The binder covers a patch of the target where an exposed loop runs beside two helices, and where hydrophobic side chains lie among charged and polar ones. The target is a Tr-type G domain-containing protein from Bacteria candidate phyla, and the binder is a nanobody of 123 residues. All structures and effects on binding come from computation, and none has been measured.

Target sequence: MPAKKIVLIIDASVGLTRDDLDMLHSLEEHQKNIIVVANKVDKIKPAKYQEQLKAIKELIGVHQIIPFSAKDKIGDVELLKEIL

Starting nanobody: EVQLVESGGGLVKPGGSLRLSCAASGFTFSDYMMAWFRQAPGKEREFVSAILTDGLPLYARSVKGRFTISRDNAKNSLYLQMNSLRAEDTAVYYCAAGEPGRIFVGPSNMLYWGQGTLVTVSS

Predicted structure:
């Protein structure tokens, strides 16, 4: 049973960076329970939204992803459910 | 003129192996992320694997552990070693080049595409 969840925050409008990938792989090697917050999803054009999220999901594997935008109030309830 | 030319496709039995090649010309190969995509009949083109400019490989979950991507910048060539092939790997495989400095594996983010090479996995 995982004791804690580690939140990895990425900028969904630009996708994963090399630093994001390195951090994700390090957390996986240490068997951490990871939640990926895909921040700034309000900056993704609506026509590209599903393709961009699908591409991010392909790279993060089995880890939970929460699309997030403080500006548009997307994902705040979902994230709070996971960390409380 | 940018060209990406795939080769190495063919017919193979389940459990078999194939090695795909992609010869690139018309751009500075070492500056680009390179990728393989595939498209089965009646389906959307899907990501298979990518390799960054520094050689870091990325894999779709369905092929991780079975496929190995590599690049040879001196030969302007991209490769895909496909092992333990399954019927669901049957598709046309495409070589693609992505814009430098970004890690996107969606098909609309690729700048250049090859014509494709057919891989058939069948008894």

Residues are numbered sequentially along each chain, not by an antibody scheme. The nanobody meets the target mainly through its CDR3 loop (including positions 102 to 109), with help from CDR2 (including 52 to 58). Every edit is in the nanobody, and each variant is built on and compared with the parent sequence, the best design so far.

## Positions 106 and 108

What follows from alanine in place of Gly106 and histidine in place of Ser108? The glycine grazes target Glu51 and Ala55, and the serine hydrogen-bonds to Glu51.

The pair is predicted to improve binding, and both edits enter the parent sequence. Ala106 rests against target Glu51. His108 keeps the bonds to Glu51, adds one to target Gln52 and reaches target Lys48. The ring probably helps by covering more of this polar helix, though the alanine may share the credit.

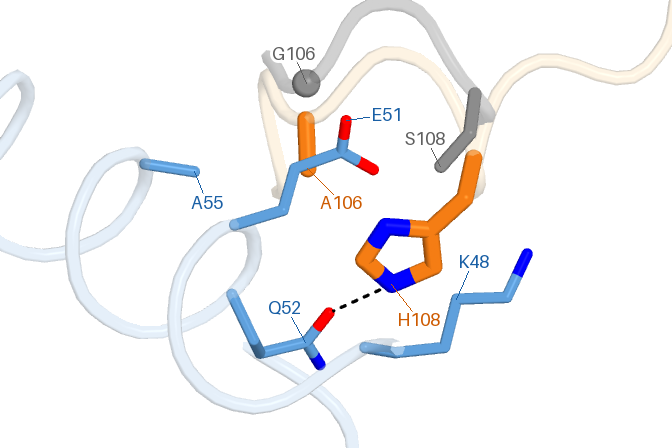
Histidine in place of Ser108 and alanine in place of Gly106, with old side chains gray, new ones orange, and target Lys48, Glu51, Gln52 and Ala55 blue. Only one of the repeated predictions is pictured each time, with dashes for its possible hydrogen bonds; some don't hold up in repeat predictions, and the text doesn't count them.

## Position 108

How does aspartate fare in place of His108, which touches target Lys48, Glu51 and Gln52?

It is predicted to weaken binding. No reliable bound structure emerges, but repulsion between the aspartate and target Glu51 is a plausible cause.

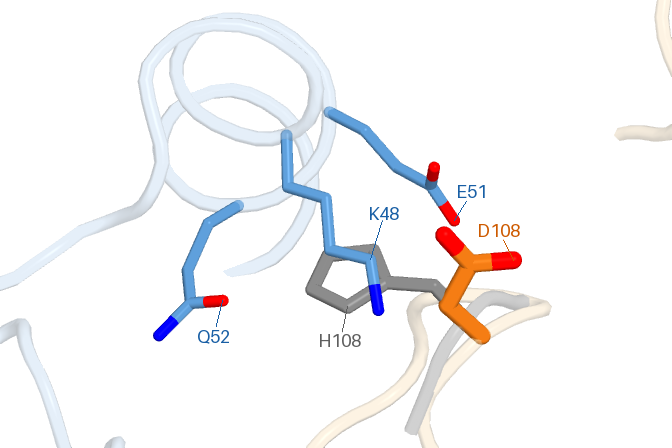
Aspartate in place of His108, beside target Lys48, Glu51 and Gln52.

## Positions 58 and 103

What about valine in place of Leu58 and leucine in place of Ile103? Leu58 brushes target Leu21 and Leu59. Ile103 forms a backbone hydrogen bond with target Leu16 and nestles among Leu16, Thr17, Arg18, Leu21 and Leu59.

The modelled interface deteriorates. Val58 meets target Leu59, while Leu103 keeps the backbone bond but packs against only target Leu21 and Leu59. Isoleucine's branching may fit the loop better, although neither edit is tested alone.

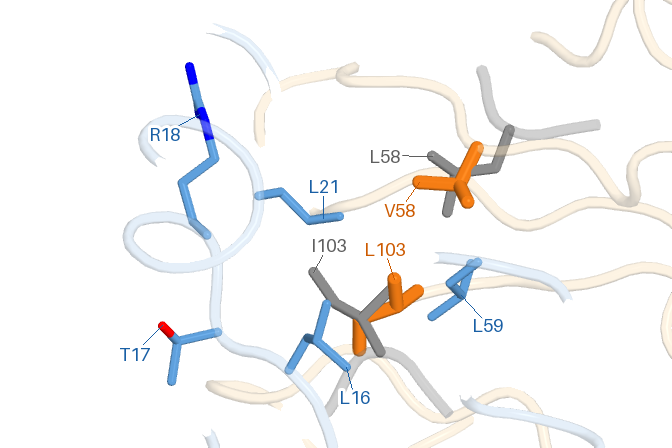
Leucine in place of Ile103 and valine in place of Leu58, with target Leu16, Arg18, Leu21 and Leu59.

## Positions 107 and 108

What happens with isoleucine in place of Pro107 and aspartate in place of His108? Both old residues touch target Glu51, and the histidine also meets Lys48 and Gln52.

The predicted loss is large, and the variant cannot be placed with confidence. Aspartate alone costs less, suggesting that the proline matters, perhaps by holding CDR3 in shape.

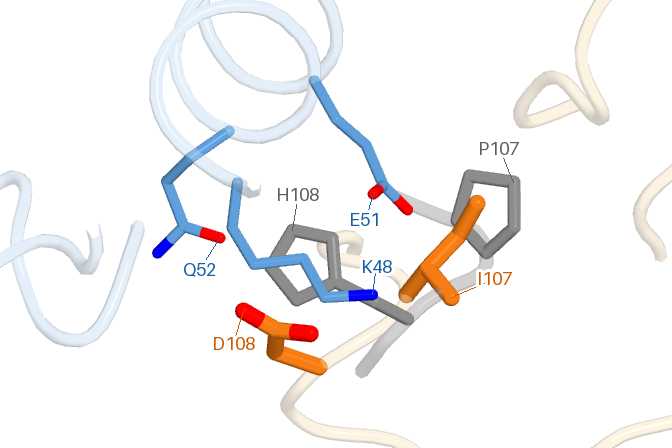
Isoleucine in place of Pro107 and aspartate in place of His108, near target Lys48, Glu51 and Gln52.

## Positions 107 and 108 again

How does tyrosine in place of Pro107 behave alongside aspartate in place of His108, at the same contacts around target Glu51?

This variant is predicted to impair binding greatly, and its contacts are uncertain. An aromatic ring seems no better than a branched chain at replacing the rigid proline.

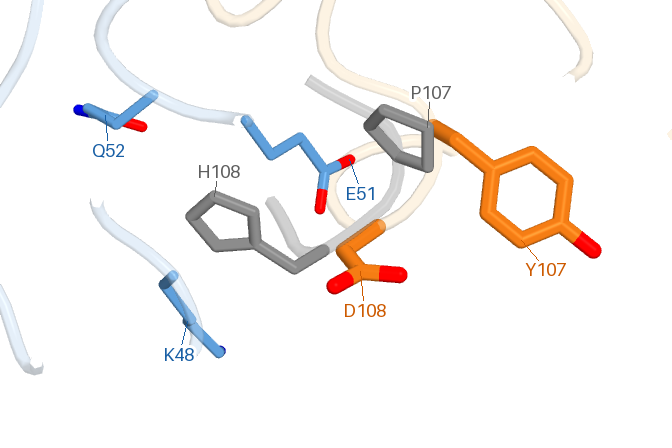
Tyrosine in place of Pro107 and aspartate in place of His108, near target Lys48, Glu51 and Gln52.

## Positions 52 and 104

What comes of glutamine in place of Leu52 and histidine in place of Phe104? The leucine skims target Arg18, and the phenylalanine lies against target Val14, Gly15 and Gln52.

A large predicted loss follows. Both edits make a hydrophobic position more polar, but without a dependable structure or separate tests, the cause stays open.

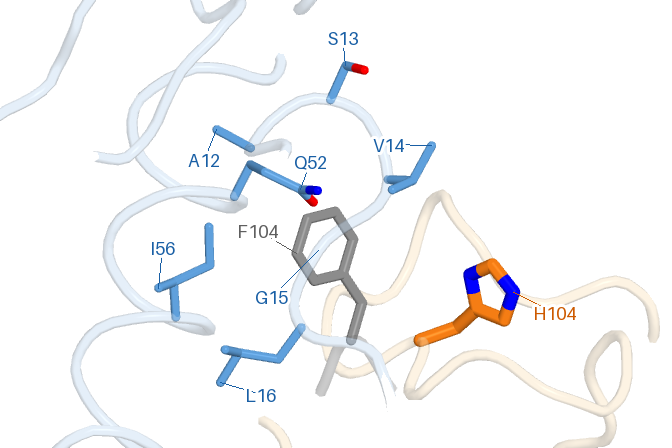
Histidine in place of Phe104, with target Val14, Gly15 and Gln52.

## Position 105

Does isoleucine in place of Val105, which sits against target Ala55 and Leu59, make a difference?

Predicted binding is essentially unchanged, so the parent sequence keeps valine. Isoleucine holds both contacts and also reaches target Glu58. There appears to be room for the extra carbon but little reward for it.

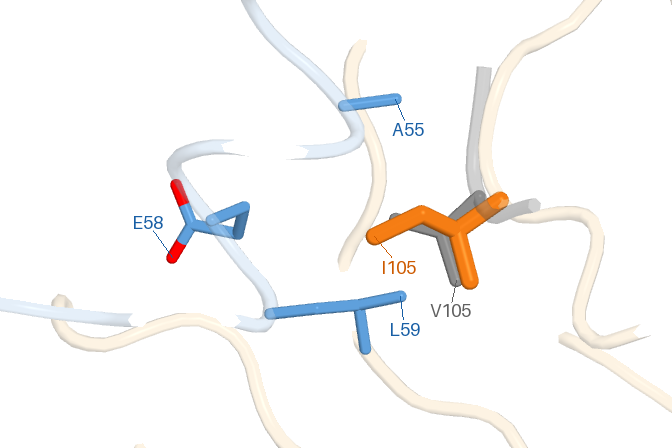
Isoleucine in place of Val105, beside target Ala55, Glu58 and Leu59.

## Positions 56 and 103

What is the effect of alanine in place of Leu56 and tyrosine in place of Ile103? Leu56 leans on target Arg18, while Ile103 touches target Leu16 through Arg18, Leu21 and Leu59.

The edits are predicted to weaken binding and leave no trustworthy pose. Tyrosine may be too bulky for the hollow that isoleucine fills, or alanine too short to contribute.

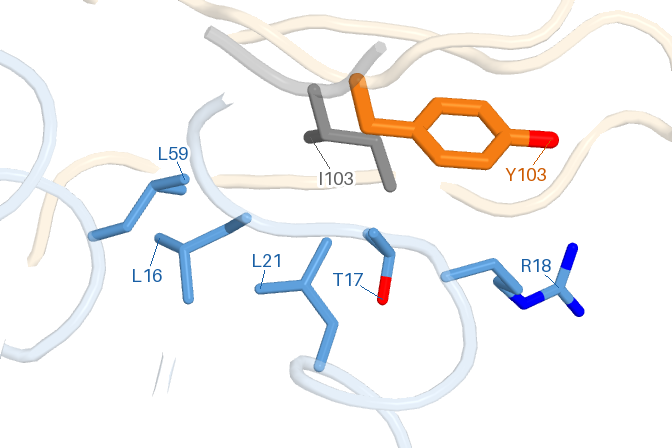
Tyrosine in place of Ile103, among target Leu16, Arg18, Leu21 and Leu59.

## Position 104

How does asparagine fare in place of Phe104, whose ring covers target Val14, Gly15 and Gln52?

The modelled interface improves greatly, and the edit joins the parent sequence. Asn104 still touches target Val14 and Gly15 and now hydrogen-bonds to Gln52. Nearby, binder Arg102 gains a bond to the backbone of target Gly15 and contact with Thr17, which binder Ile103 gives up. A small amide probably suits this partly polar spot and lets its neighbours settle closer.

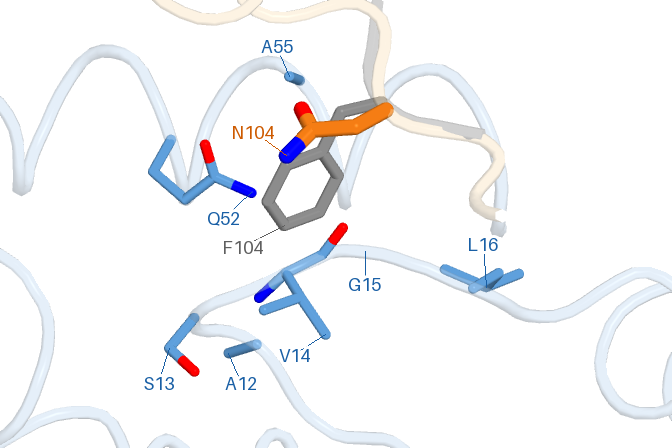
Asparagine in place of Phe104, with target Val14, Gly15 and Gln52.

## Position 56

What does glutamate do in place of Leu56, which rests on target Arg18?

It is predicted to impair binding. Glu56 forms a salt bridge with target Arg18 but also lies close to target Asp22. Repulsion between the acids may outweigh the new attraction.

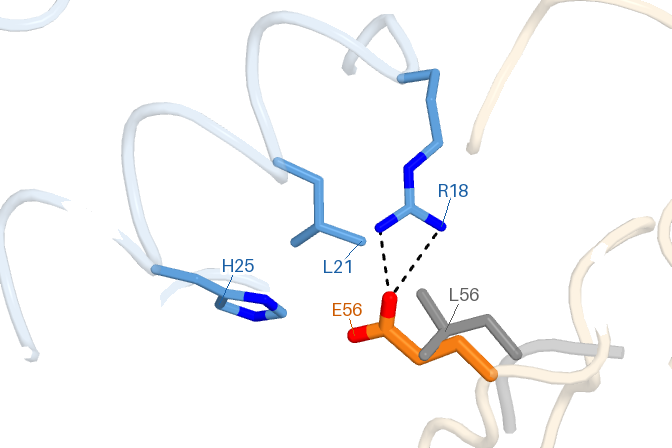
Glutamate in place of Leu56, near target Arg18, Leu21 and His25.

## Positions 102 and 106

What about glutamine in place of Arg102 and isoleucine in place of Ala106? The arginine touches target Val14 and Thr17 and bonds to the Gly15 backbone, while the alanine meets target Glu51 and Gln52.

The modelled interface deteriorates sharply, with no convincing bound arrangement. Glutamine may lose the hold on the loop, isoleucine may crowd the helix, or both.

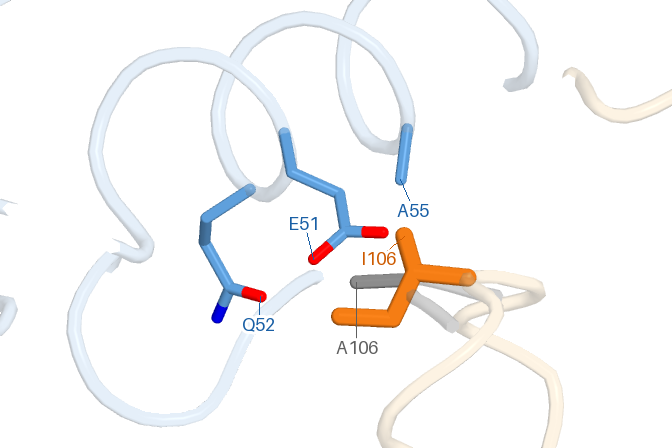
Isoleucine in place of Ala106, beside target Glu51, Gln52 and Ala55.

## Position 58

What happens with glutamine in place of Leu58, which now lies against target Leu21?

Binding is predicted to weaken greatly. Gln58 touches target Leu21 and Leu59, and binder Ile103 loses its packing against target Leu16. An amide between leucines probably gives up water without finding hydrogen-bond partners in return.

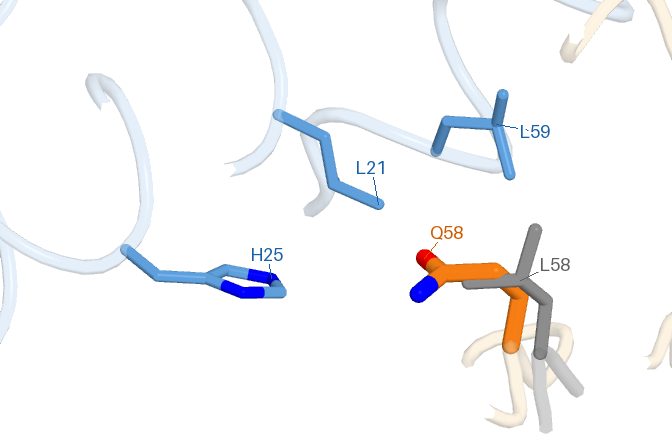
Glutamine in place of Leu58, with target Leu21, His25 and Leu59.

## Positions 58 and 108

How do glutamate in place of Leu58 and glutamine in place of His108 fare? The leucine contacts target Leu21, and the histidine spans target Lys48, Glu51 and Gln52.

The result is a large predicted loss, with no reliable contacts to inspect. A charge beside the target's leucines is likely unfavorable, though removing the histidine may also contribute.

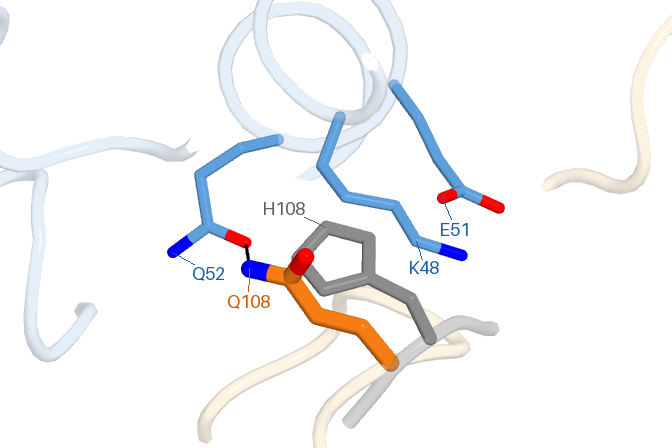
Glutamine in place of His108, beside target Lys48, Glu51 and Gln52.

## Positions 58 and 109

What follows from isoleucine in place of Leu58 and arginine in place of Asn109? The leucine touches target Leu21, and the asparagine hydrogen-bonds to target Gln52.

Together they are predicted to strengthen binding, and both pass into the parent sequence. Binder Ile58 and Ile103 each gain contact with target Leu59. Arg109 loses the hydrogen bond and only brushes target Ser13, Val14 and Gln52. Closer packing around that leucine may explain the gain, but the edits cannot be separated.

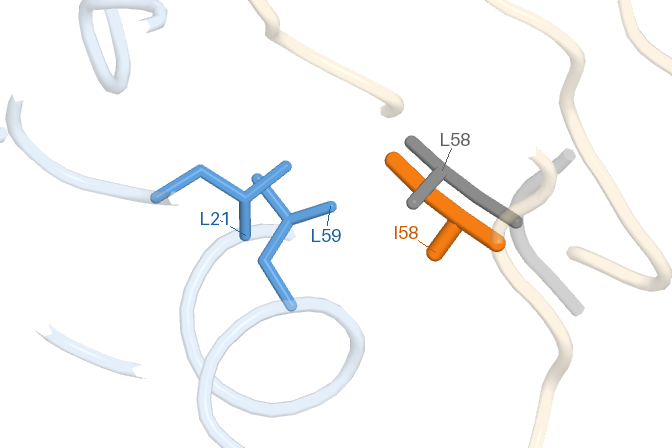
Isoleucine in place of Leu58, with target Leu21 and Leu59.

## Position 52

What does phenylalanine do in place of Leu52, which now packs against target Arg18?

The modelled interface deteriorates. The ring contacts target Leu21 instead, suggesting that packing against the arginine is worth more from this position.

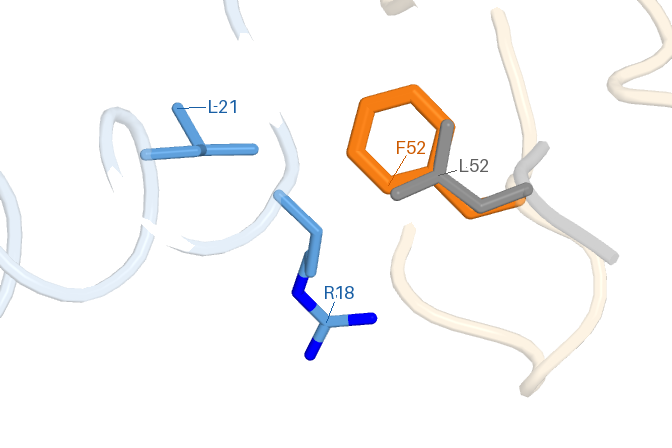
Phenylalanine in place of Leu52, near target Arg18 and Leu21.

## Positions 58 and 102

What comes of tryptophan in place of Ile58 and lysine in place of Arg102? The isoleucine touches target Leu59, and the arginine engages target Val14, Gly15 and Thr17.

This variant is predicted to impair binding. Trp58 reaches target Leu21 and Leu59 and bonds to the latter's backbone, but Lys102 retains only target Val14. Losing arginine's broad hydrogen-bonding tip may be the cost, though tryptophan's bulk could also matter.

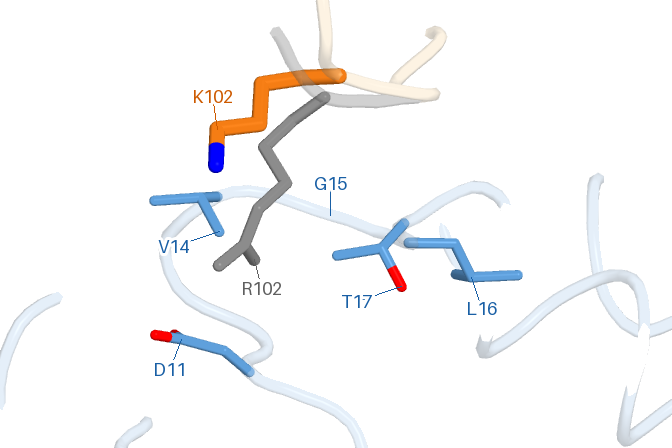
Lysine in place of Arg102, beside target Val14, Gly15 and Thr17.

## Positions 52 and 107

How about methionine in place of Leu52 and leucine in place of Pro107? The old residues rest on target Arg18 and Glu51, respectively.

The outcome is a predicted loss. Met52 hardly reaches target Arg18, while Leu107 keeps contact with target Glu51 and adds a backbone hydrogen bond. Looser packing at 52 or a more flexible CDR3 could outweigh that bond.

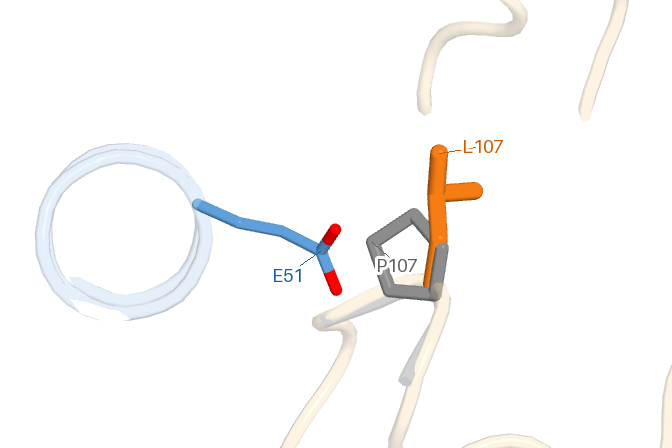
Leucine in place of Pro107, beside target Glu51.

## Positions 54 and 109

What happens with phenylalanine in place of Asp54 and lysine in place of Arg109? The aspartate forms a salt bridge with target Arg18, and Arg109 skims target Ser13, Val14 and Gln52.

Predicted binding weakens sharply. Phe54 lies against target Arg18 without pairing its charge, Lys109 stays peripheral, and binder Arg102 loses its bond to target Gly15. The missing salt bridge is the likelier cause, although it is not isolated.

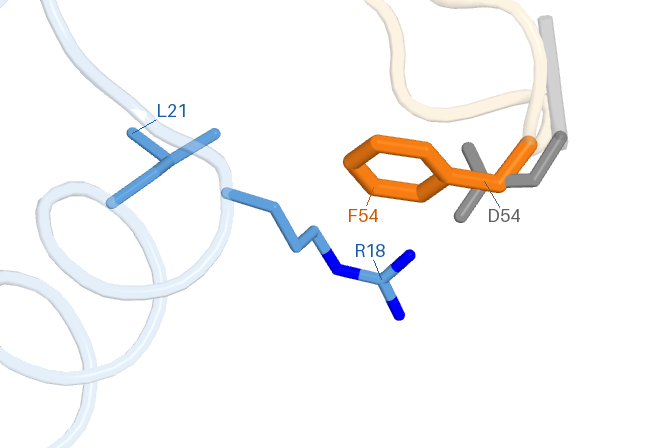
Phenylalanine in place of Asp54, near target Arg18 and Leu21.

## Positions 58 and 104

What is the effect of leucine in place of Ile58 and phenylalanine in place of Asn104? The isoleucine meets target Leu59. The asparagine touches target Gly15 and bonds to Gln52 and the Val14 backbone.

The modelled interface deteriorates greatly. Leu58 still meets target Leu59, but Phe104 covers target Val14 and Gly15 without either hydrogen bond, and binder Arg102 loses its own bond to the loop. Given the earlier single edit at 104, this polar network probably accounts for much of the loss.

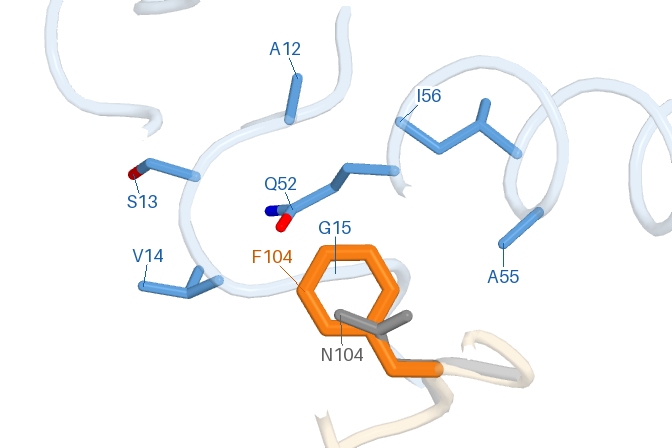
Phenylalanine in place of Asn104, with target Val14, Gly15 and Gln52.

## What this target wants

The best design carries isoleucine in place of Leu58, asparagine in place of Phe104, alanine in place of Gly106, histidine in place of Ser108 and arginine in place of Asn109. Its predicted gain over the start is large, and its interface is modelled with moderate confidence.

Final nanobody: EVQLVESGGGLVKPGGSLRLSCAASGFTFSDYMMAWFRQAPGKEREFVSAILTDGLPIYARSVKGRFTISRDNAKNSLYLQMNSLRAEDTAVYYCAAGEPGRINVAPHRMLYWGQGTLVTVSS

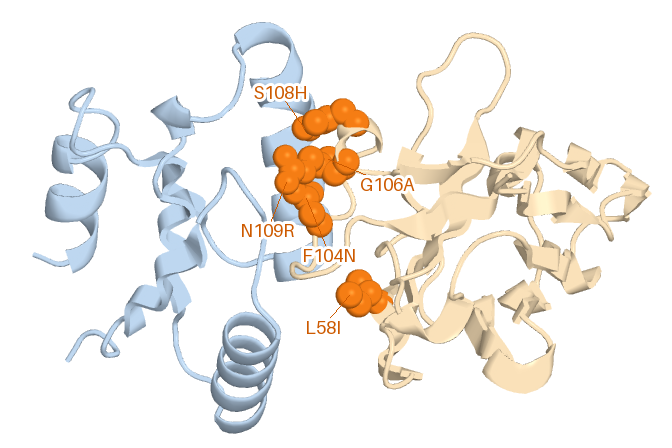
The whole final complex, with the target pale blue, the binder pale orange and side chains that differ from the start as orange spheres.

Along the target's loop, the predictions favor hydrogen bonds to exposed backbone, supplied by binder Arg102, the backbone of Ile103, and Asn104, the clearest single improvement. Around target Leu21 and Leu59, they favor medium-sized aliphatic side chains: isoleucine at binder positions 58 and 103, and valine or isoleucine at 105. Target Arg18 is best served by binder Asp54 for charge and Leu52 for packing. The helix bearing target Glu51 and Gln52 suits a small Ala106, a rigid Pro107 and a hydrogen-bonding His108 on the binder.

The predictions disfavor acids at binder positions 56 and 108, a polar side chain at 58, and phenylalanine at 52 or 104. With less certainty, since these edits come in pairs, they also argue against extra bulk at 103 or 106 and against replacing Asp54, Arg102 or Pro107.